Mutating a minibinder against an ArsR family regulator

The surface this binder covers is made of the target's N-terminal tip, a largely hydrophobic face of its first helix, and a neighbouring loop. The target is an ArsR family transcriptional regulator from Rhodospirillales, possibly one domain of it, and the binder is a helical protein of 93 residues.

Target sequence: MTKAADWMKEHIRLAILETIDQDPGHSCNHVIIAHALERGRAISLTDEQVKEHLEWLAGRDLVMTEQVGRYRIARLTEDGERAARGLKVVEGIARPDPRD

Starting binder: SPSKEEVRKRMEKAGKKFKKKYKDQVDPENVDEILEAALEGDFDTFQKALLKFAAGRPGPGLFKSRSLVRKIMKLAVEDPEDFFEFLEELLAL

Co-folded model of the target and the binder:
Amino acid sequence: MTKAADWMKEHIRLAILETIDQDPGHSCNHVIIAHALERGRAISLTDEQVKEHLEWLAGRDLVMTEQVGRYRIARLTEDGERAARGLKVVEGIARPDPRD
Amino acid sequence: SPSKEEVRKRMEKAGKKFKKKYKDQVDPENVDEILEAALEGDFDTFQKALLKFAAGRPGPGLFKSRSLVRKIMKLAVEDPEDFFEFLEELLAL
């Protein structure tokens, strides 16, 4: 895996956190996340790829996950909210552009 | 630090190998545009050419990020072989 592929994953993880943060309850299932990434950011991920990133984020305590039927639901933790907003630096996650 | 001509020679060697290997999957003019923009430091042209290359593949919206594209453009100049390996990974998606 190349350096650039790692950089892409870092930006995908930030995009996922930002997507969940935009939900009023800071909670979102993996299907809605995939749709929001595609429609809002032109990032096309499969449902399985989204779930894989959610597991990575959960392993770093940035989200809490729950399985409800076929849906994986992710909810931001306090650290996840900070990372999404650029208030916490986390290795493996890109920082938001402060001029956006 | 290598001269601009040394960088160009290295890029062209790696690019020629890449274009030959993937001739049925890539537009060689698109690859040439990417390399020339990187060599000239032309960010806007590089970004547009990279988006064109990635069109129809997962994740092209990532290349709208200025910070990501700047890193990739720097990689193209500093390590063209690793850059083309990345382009190969994009083609595999």
């Amino acid at each position: 895996m190349t350096k650039a592929a790692d950089w892409m994953k870092e930006h995908i993880r930030l995009a996922i956190l930002e997507t969940i943060d935009q939900d009023p309850g800071h909670s979102c299932n993996h299907v809605i996340i995939a749709h929001a990434l595609e429609r809002g950011r032109a990032i096309s991920l499969t449902d399985e790829q989204v779930k894989e990133h959610l597991e990575w984020l959960a392993g770093r305590d940035l989200v809490m996950t729950e399985q409800v039927g076929r849906y994986r639901i992710a909810r931001l933790t306090e650290d996840g909210e900070r990372a999404a907003r650029g208030l916490k630096v986390v290795e493996g996650i890109a920082r938001p552009d402060p001029r956006d | 630090s290598p001269s601009k001509e040394e960088v160009r020679k290295r890029m062209e060697k790696a690019g020629k190998k890449f274009k030959k290997k993937y001739k049925d999957q890539v537009d060689p003019e698109n690859v040439d545009e990417i390399l020339e923009a990187a060599l000239e430091g032309d960010f806007d042209t590089f970004q547009k050419a990279l988006l064109k290359f990635a069109a129809g593949r997962p994740g092209p919206g990532l290349f709208k990020s200025r910070s990501l594209v700047r890193k990739i453009m720097k990689l193209a100049v500093e390590d063209p072989e690793d850059f083309f390996e990345f382009l190969e990974e994009l083609l595999a998606l």

At the start, the binder's L62, F63, F86 and L90 gather around the target's M8, while its L68, K71 and I72 lie against the target's W7. Binder S65 and S67 hydrogen-bond to the target's H11, binder G61 pairs its backbone with the target's A42, and binder E89 holds the target's T2.

All structures and changes in binding here are computed predictions, and none has been confirmed by measurement. Each variant is made from the best design so far and compared with it. Mutations are always in the binder.

1. Q: What is the verdict on D82E? A: Beneficial, by prediction. In binder helix 6, aspartate only grazes the target's T2 and K3. Glutamate packs against both and hydrogen-bonds to the backbone of K3. Its extra methylene probably gives the carboxylate the reach to meet a backbone NH at the start of the target's helix. D82E is carried forward.

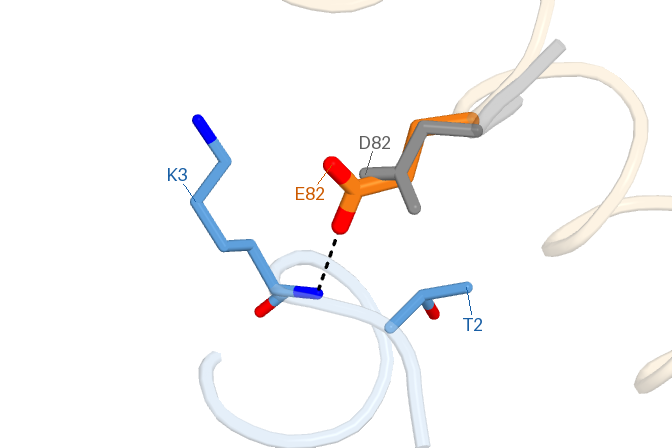
D82E beside the target's T2 and K3, with the old side chain in gray, the new one in orange and target residues in blue. Here and below, any dashes link polar atoms that lie close in one sampled model; a bond that most other predictions lack is treated as absent in the text.

2. Q: Excuse the basic question, but what does E89M do to affinity for the target? A: It reduces predicted affinity. This glutamate, also in helix 6, packs on the target's T2 and hydrogen-bonds to both its side chain and its backbone. Methionine gives all that up and rests on the target's A5. A nonpolar contact seems a poor exchange for those hydrogen bonds, and E89 stays.

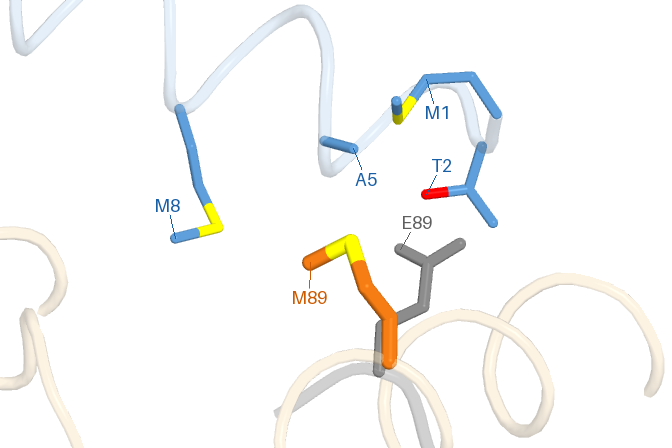
E89M with the target's M1, T2, A5 and M8.

3. Q: Is E82S affinity-enhancing, affinity-reducing or affinity-neutral? A: Affinity-reducing, in the model. Serine loses the packing and the hydrogen bond at the target's K3, and only brushes T2. Both short residues tried here, aspartate and serine, fare worse than glutamate, which suggests that reach matters. E82 is kept.

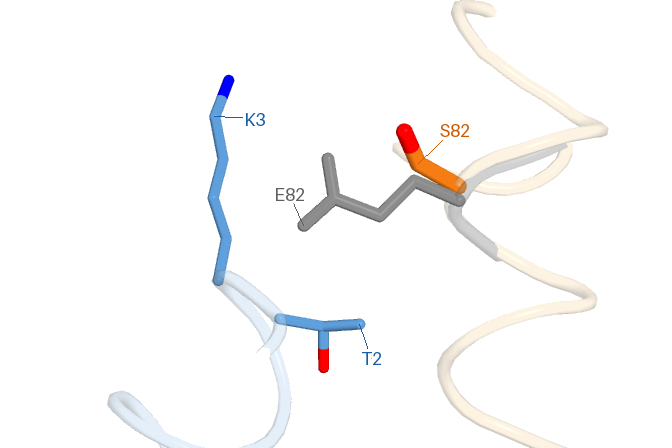
E82S with the target's T2 and K3.

4. Q: And the verdict on P60H? A: Beneficial, with a large predicted gain. Position 60 sits at the start of binder helix 4, where proline and histidine alike make only glancing contact with the target's A42. The contacts therefore do not explain the result. Removing proline's ring constraint might help the neighbouring backbone settle, but that is conjecture. P60H joins the best design so far.

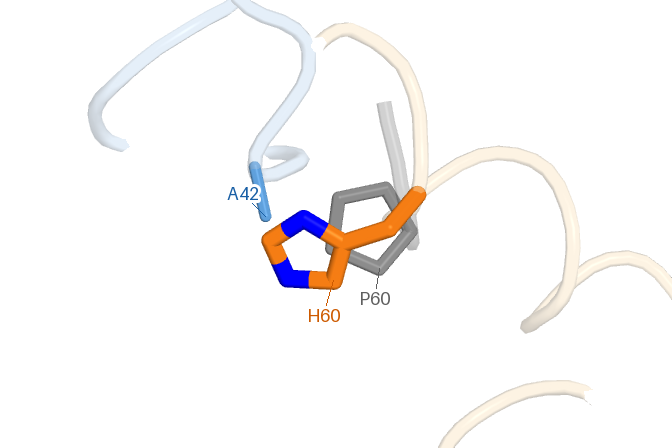
P60H with the target's A42.

5. Q: What does K13E do to affinity? A: It leaves predicted affinity about where it was. The mutation reverses a charge in binder helix 1, but neither side chain has a lasting contact with the target, so there is no direct interaction to gain or lose. K13 stays.

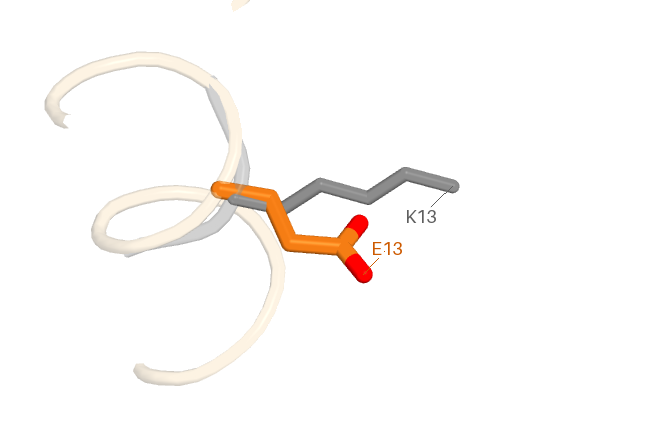
K13E, with no target residue close enough to draw.

6. Q: How should we categorise H60W? A: As affinity-reducing, by computation. Tryptophan packs against the target's A42, which histidine hardly reaches, so the design fares worse despite the added contact. The bulky indole may be awkward beside the backbone pairing at binder G61, though the contacts show no such penalty. H60 is retained.

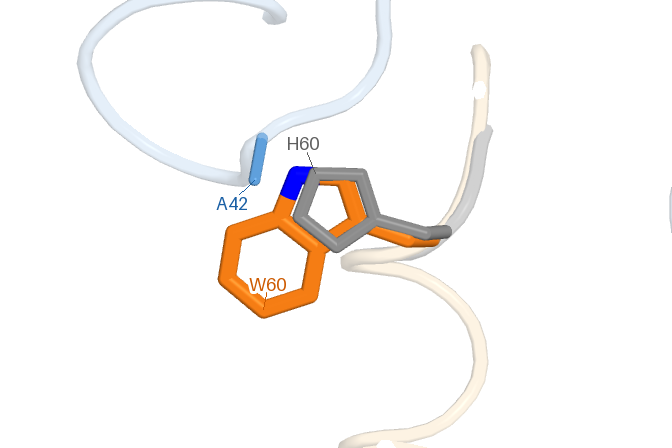
H60W with the target's A42.

7. Q: What is the verdict on G59L? A: Predicted to be beneficial. Glycine, in the loop before binder helix 4, merely skims the target's M8, A42, I43 and S44. Leucine packs on the target's M8 and I12, and binder P58 gains a backbone-to-backbone hydrogen bond with the target's S44. The likely explanation is that leucine covers hydrophobic surface while seating the loop against its partner. G59L is carried forward.

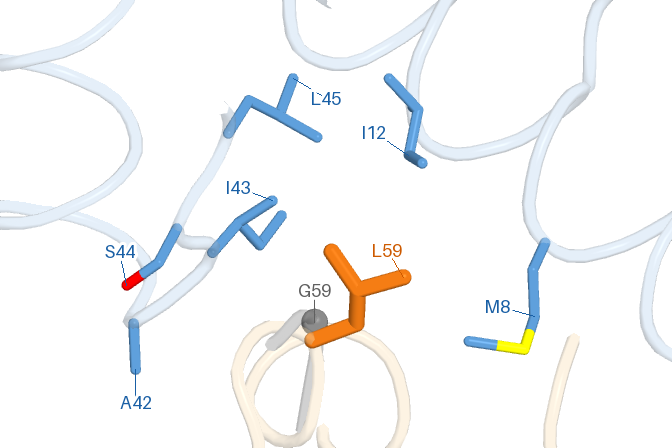
G59L with the target's M8, I12, A42, I43, S44 and L45.

8. Q: What happens to affinity with K16E? A: Little or nothing, the prediction says. Neither lysine nor glutamate at this helix 1 position engages the target. Elsewhere, binder E85 loses its packing on the target's T2, hinting that this contact counts for little. The mutation is not kept.

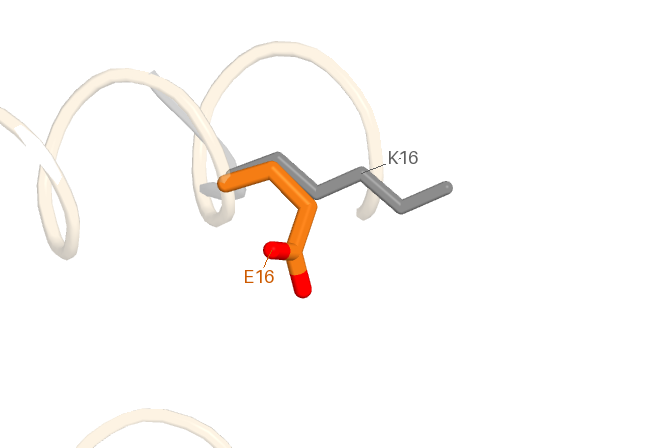
K16E, with no target residue near enough to show.

9. Q: Which category does K20E fall into? A: Affinity-neutral, as modelled. This position in helix 1 also makes no steady contact before or after. Swapping positive for negative along this helix appears to matter little to the target, and K20 stays.

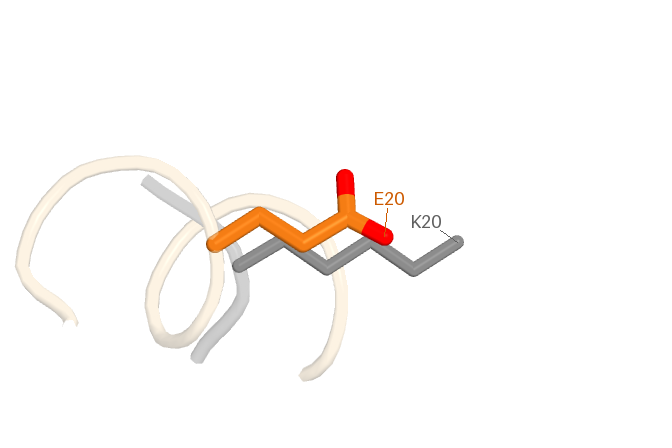
K20E, with no target residue within drawing distance.

10. Q: The verdict on Y22N? A: Neutral, by prediction. A large aromatic residue in helix 1 becomes a small polar one, and neither holds any contact with the target. That presumably explains the indifference, although it says little about the binder's own stability. Y22 remains.

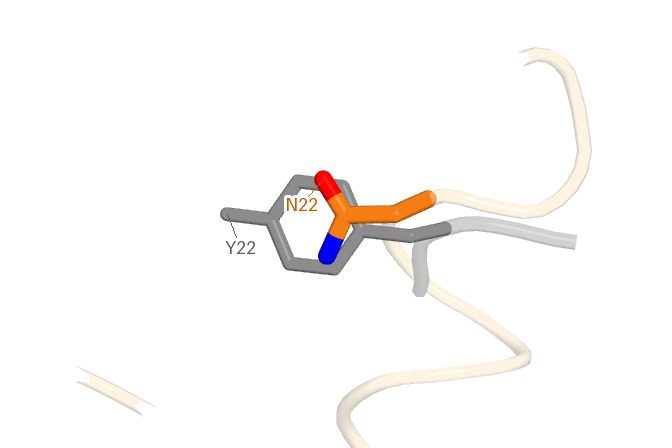
Y22N, with no target residue close enough to appear.

11. Q: Another basic question: what does E85H do to affinity? A: It leaves computed affinity essentially alone. In helix 6, glutamate packs on the target's T2, whereas histidine scarcely meets it. This agrees with the K16E variant, in which the same contact disappears at no evident cost. The best design so far keeps E85.

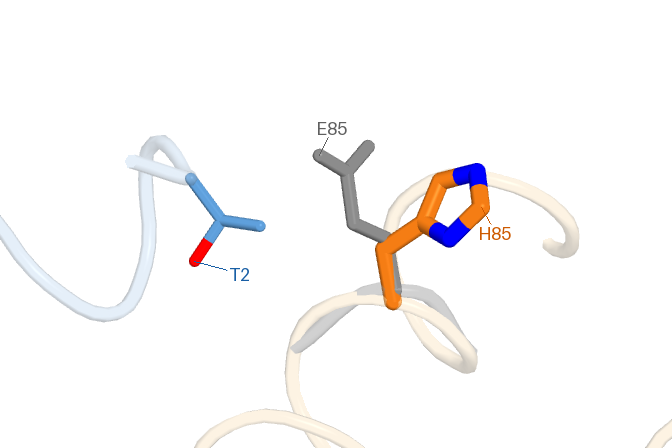
E85H with the target's T2.

12. Q: How would you categorise P58K/L59Y? A: Affinity-reducing, according to the prediction. In the binder loop, lysine keeps the backbone hydrogen bond to the target's S44 and adds packing there. Tyrosine still touches the target's M8, but leaves I12 for L45 and a hydrogen bond to Q49. Losing the leucine's fit against I12 could be the cost, as could losing proline's rigidity. The two mutations cannot be judged separately, and neither is kept.

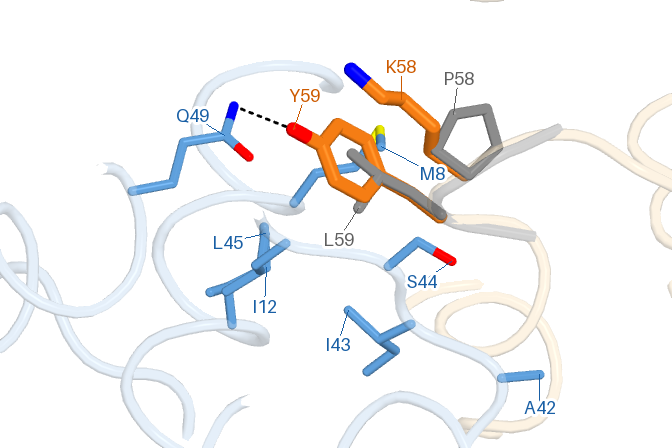
P58K/L59Y with the target's M8, I12, A42, I43, S44, L45 and Q49.

13. Q: What is the verdict on L75M/F86Y? A: Detrimental, in the model. In binder helix 5, methionine keeps the leucine's contact with the target's W7 and adds A4. In helix 6, tyrosine touches the target's T2, A4 and M8, just as phenylalanine does. Binder F63, however, loses its packing on the target's M8. The hydrophobic cluster may be disturbed, but this variant alone cannot assign the blame. Both mutations are dropped.

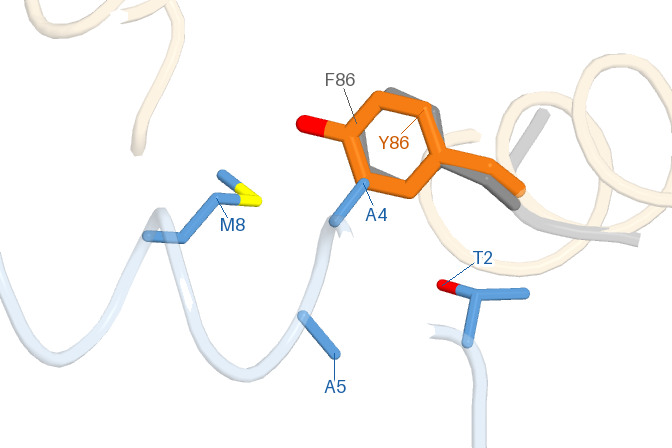
F86Y, from the L75M/F86Y variant, with the target's T2, A4, A5 and M8.

14. Q: What does F86Y do to affinity on its own? A: It reduces predicted affinity. The ring still packs on the target's T2, A4 and M8, so the contacts offer no explanation. Plausibly the added hydroxyl is unwelcome in a largely nonpolar spot, where it gains no hydrogen bond to the target. F86Y is thus enough to do harm, and the effect of L75M alone remains unknown. F86 stays.

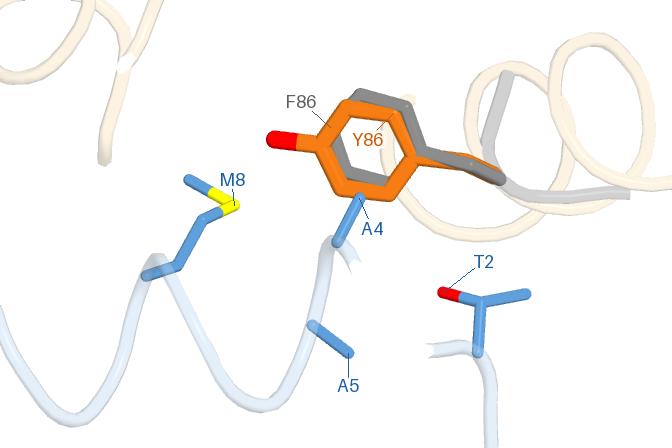
F86Y alone with the target's T2, A4, A5 and M8.

15. Q: Is G61V/E89P enhancing, reducing or neutral? A: Affinity-reducing, with a large predicted loss. Beforehand, binder G61 pairs with the backbone of the target's A42, and E89 hydrogen-bonds to the target's T2. Afterwards the binder cannot be placed reliably, so there are no new contacts to interpret. Valine could crowd the close backbone approach, while proline removes the carboxylate and could disrupt helix 6. Either or both may be responsible, and neither is kept.

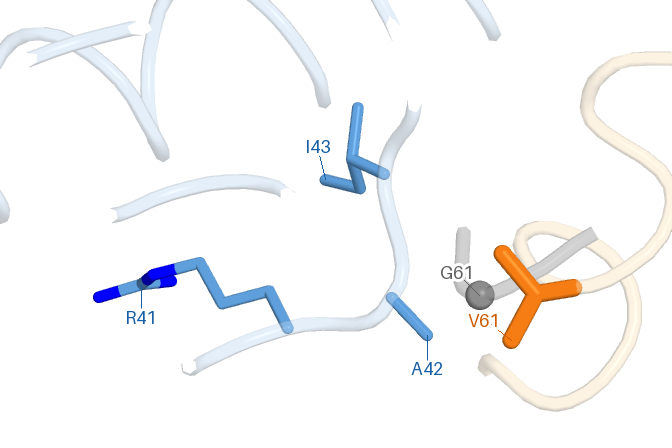
G61V, from the G61V/E89P variant, with the target's R41, A42 and I43.

16. Q: And the verdict on L51K/S65K? A: Beneficial, as computed. Position 51, in binder helix 3, has no steady target contact with either residue. In the loop before helix 5, S65 hydrogen-bonds to the target's H11 and D97, whereas K65 packs on H11 and D100, close to the like charge of the target's R41. The neighbours shift too. Binder R66 and S67 trade their hydrogen bonds to the target's D97 for bonds to D100, and S67 now packs on D97. Lysine may suit the acidic tail well enough to offset the nearby arginine, but neither mutation is tested alone. Both are carried forward.

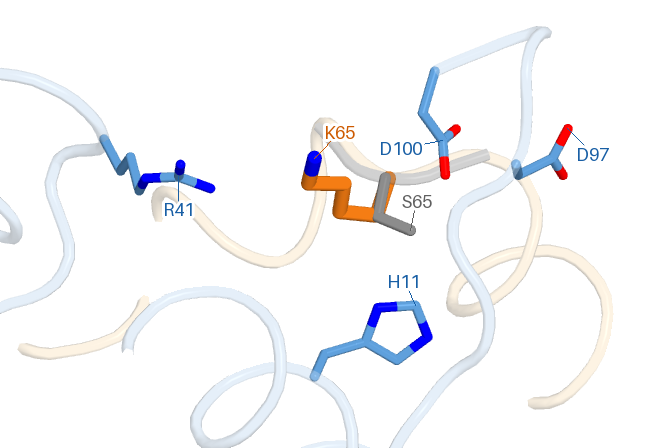
S65K, from the L51K/S65K variant, with the target's H11, R41, D97 and D100.

17. Q: What does L68M do to affinity for the target? A: Predicted affinity hardly moves. In helix 5, both residues pack on the target's W7, M8 and H11. Binder I72 gains contact with the target's W7 as L75 loses it, and binder S67 lets go of the target's D97 and D100. One flexible hydrophobic side chain seems to stand in for another of similar size, with no net benefit. L68 stays.

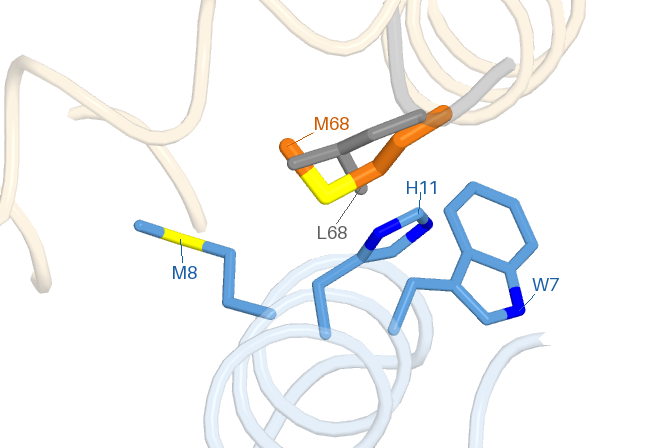
L68M with the target's W7, M8 and H11.

The best design overall is variant 16, which carries L51K/G59L/P60H/S65K/D82E. It is predicted to bind far better than the starting design, and its interface is modelled with confidence.

Final binder: SPSKEEVRKRMEKAGKKFKKKYKDQVDPENVDEILEAALEGDFDTFQKALKKFAAGRPLHGLFKKRSLVRKIMKLAVEDPEEFFEFLEELLAL

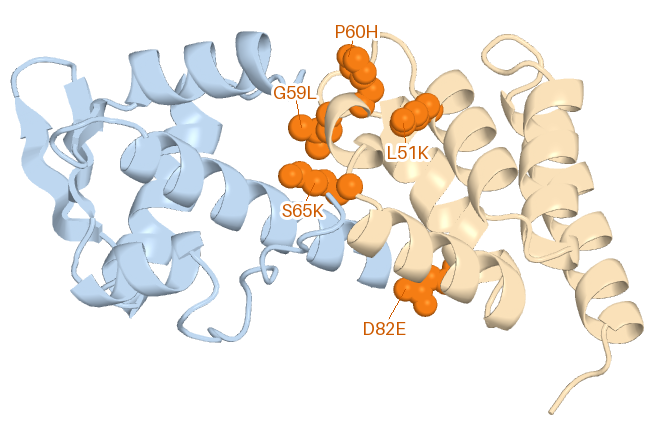
The whole final complex, with the target in pale blue, the binder in pale orange and side chains that differ from the start as orange spheres.

So what does this target want from a binder? The predictions favour a hydrophobic centre over its W7, M8 and I12, supplied by binder L59, L62, F63, L68, L75, F86 and L90. Leucine is preferred to glycine at 59 and phenylalanine to tyrosine at 86, while 68 tolerates methionine. At the target's N-terminus, they favour glutamates at binder 82 and 89, which can reach and hydrogen-bond to K3 and T2 respectively. Binder 85 appears less demanding.

Along the target's A42 to S44 loop, the favoured design pairs backbones through binder P58 and G61, with histidine at 60 preferred to proline or tryptophan for reasons the contacts leave open. At the target's acidic tail, it sets binder K65, R66 and S67 against D100 and forms a salt bridge from binder R70 to D97, although the target's R41 and R99 put like charges nearby. The evidence for K65 comes only together with K51.

The predictions argue against shortening binder 82, replacing the carboxylate at 89 with methionine, adding a hydroxyl at 86, and the pairs P58K/L59Y and G61V/E89P. The mutations tried in binder helix 1 offer no predicted gain, and extra contacts alone do not guarantee one.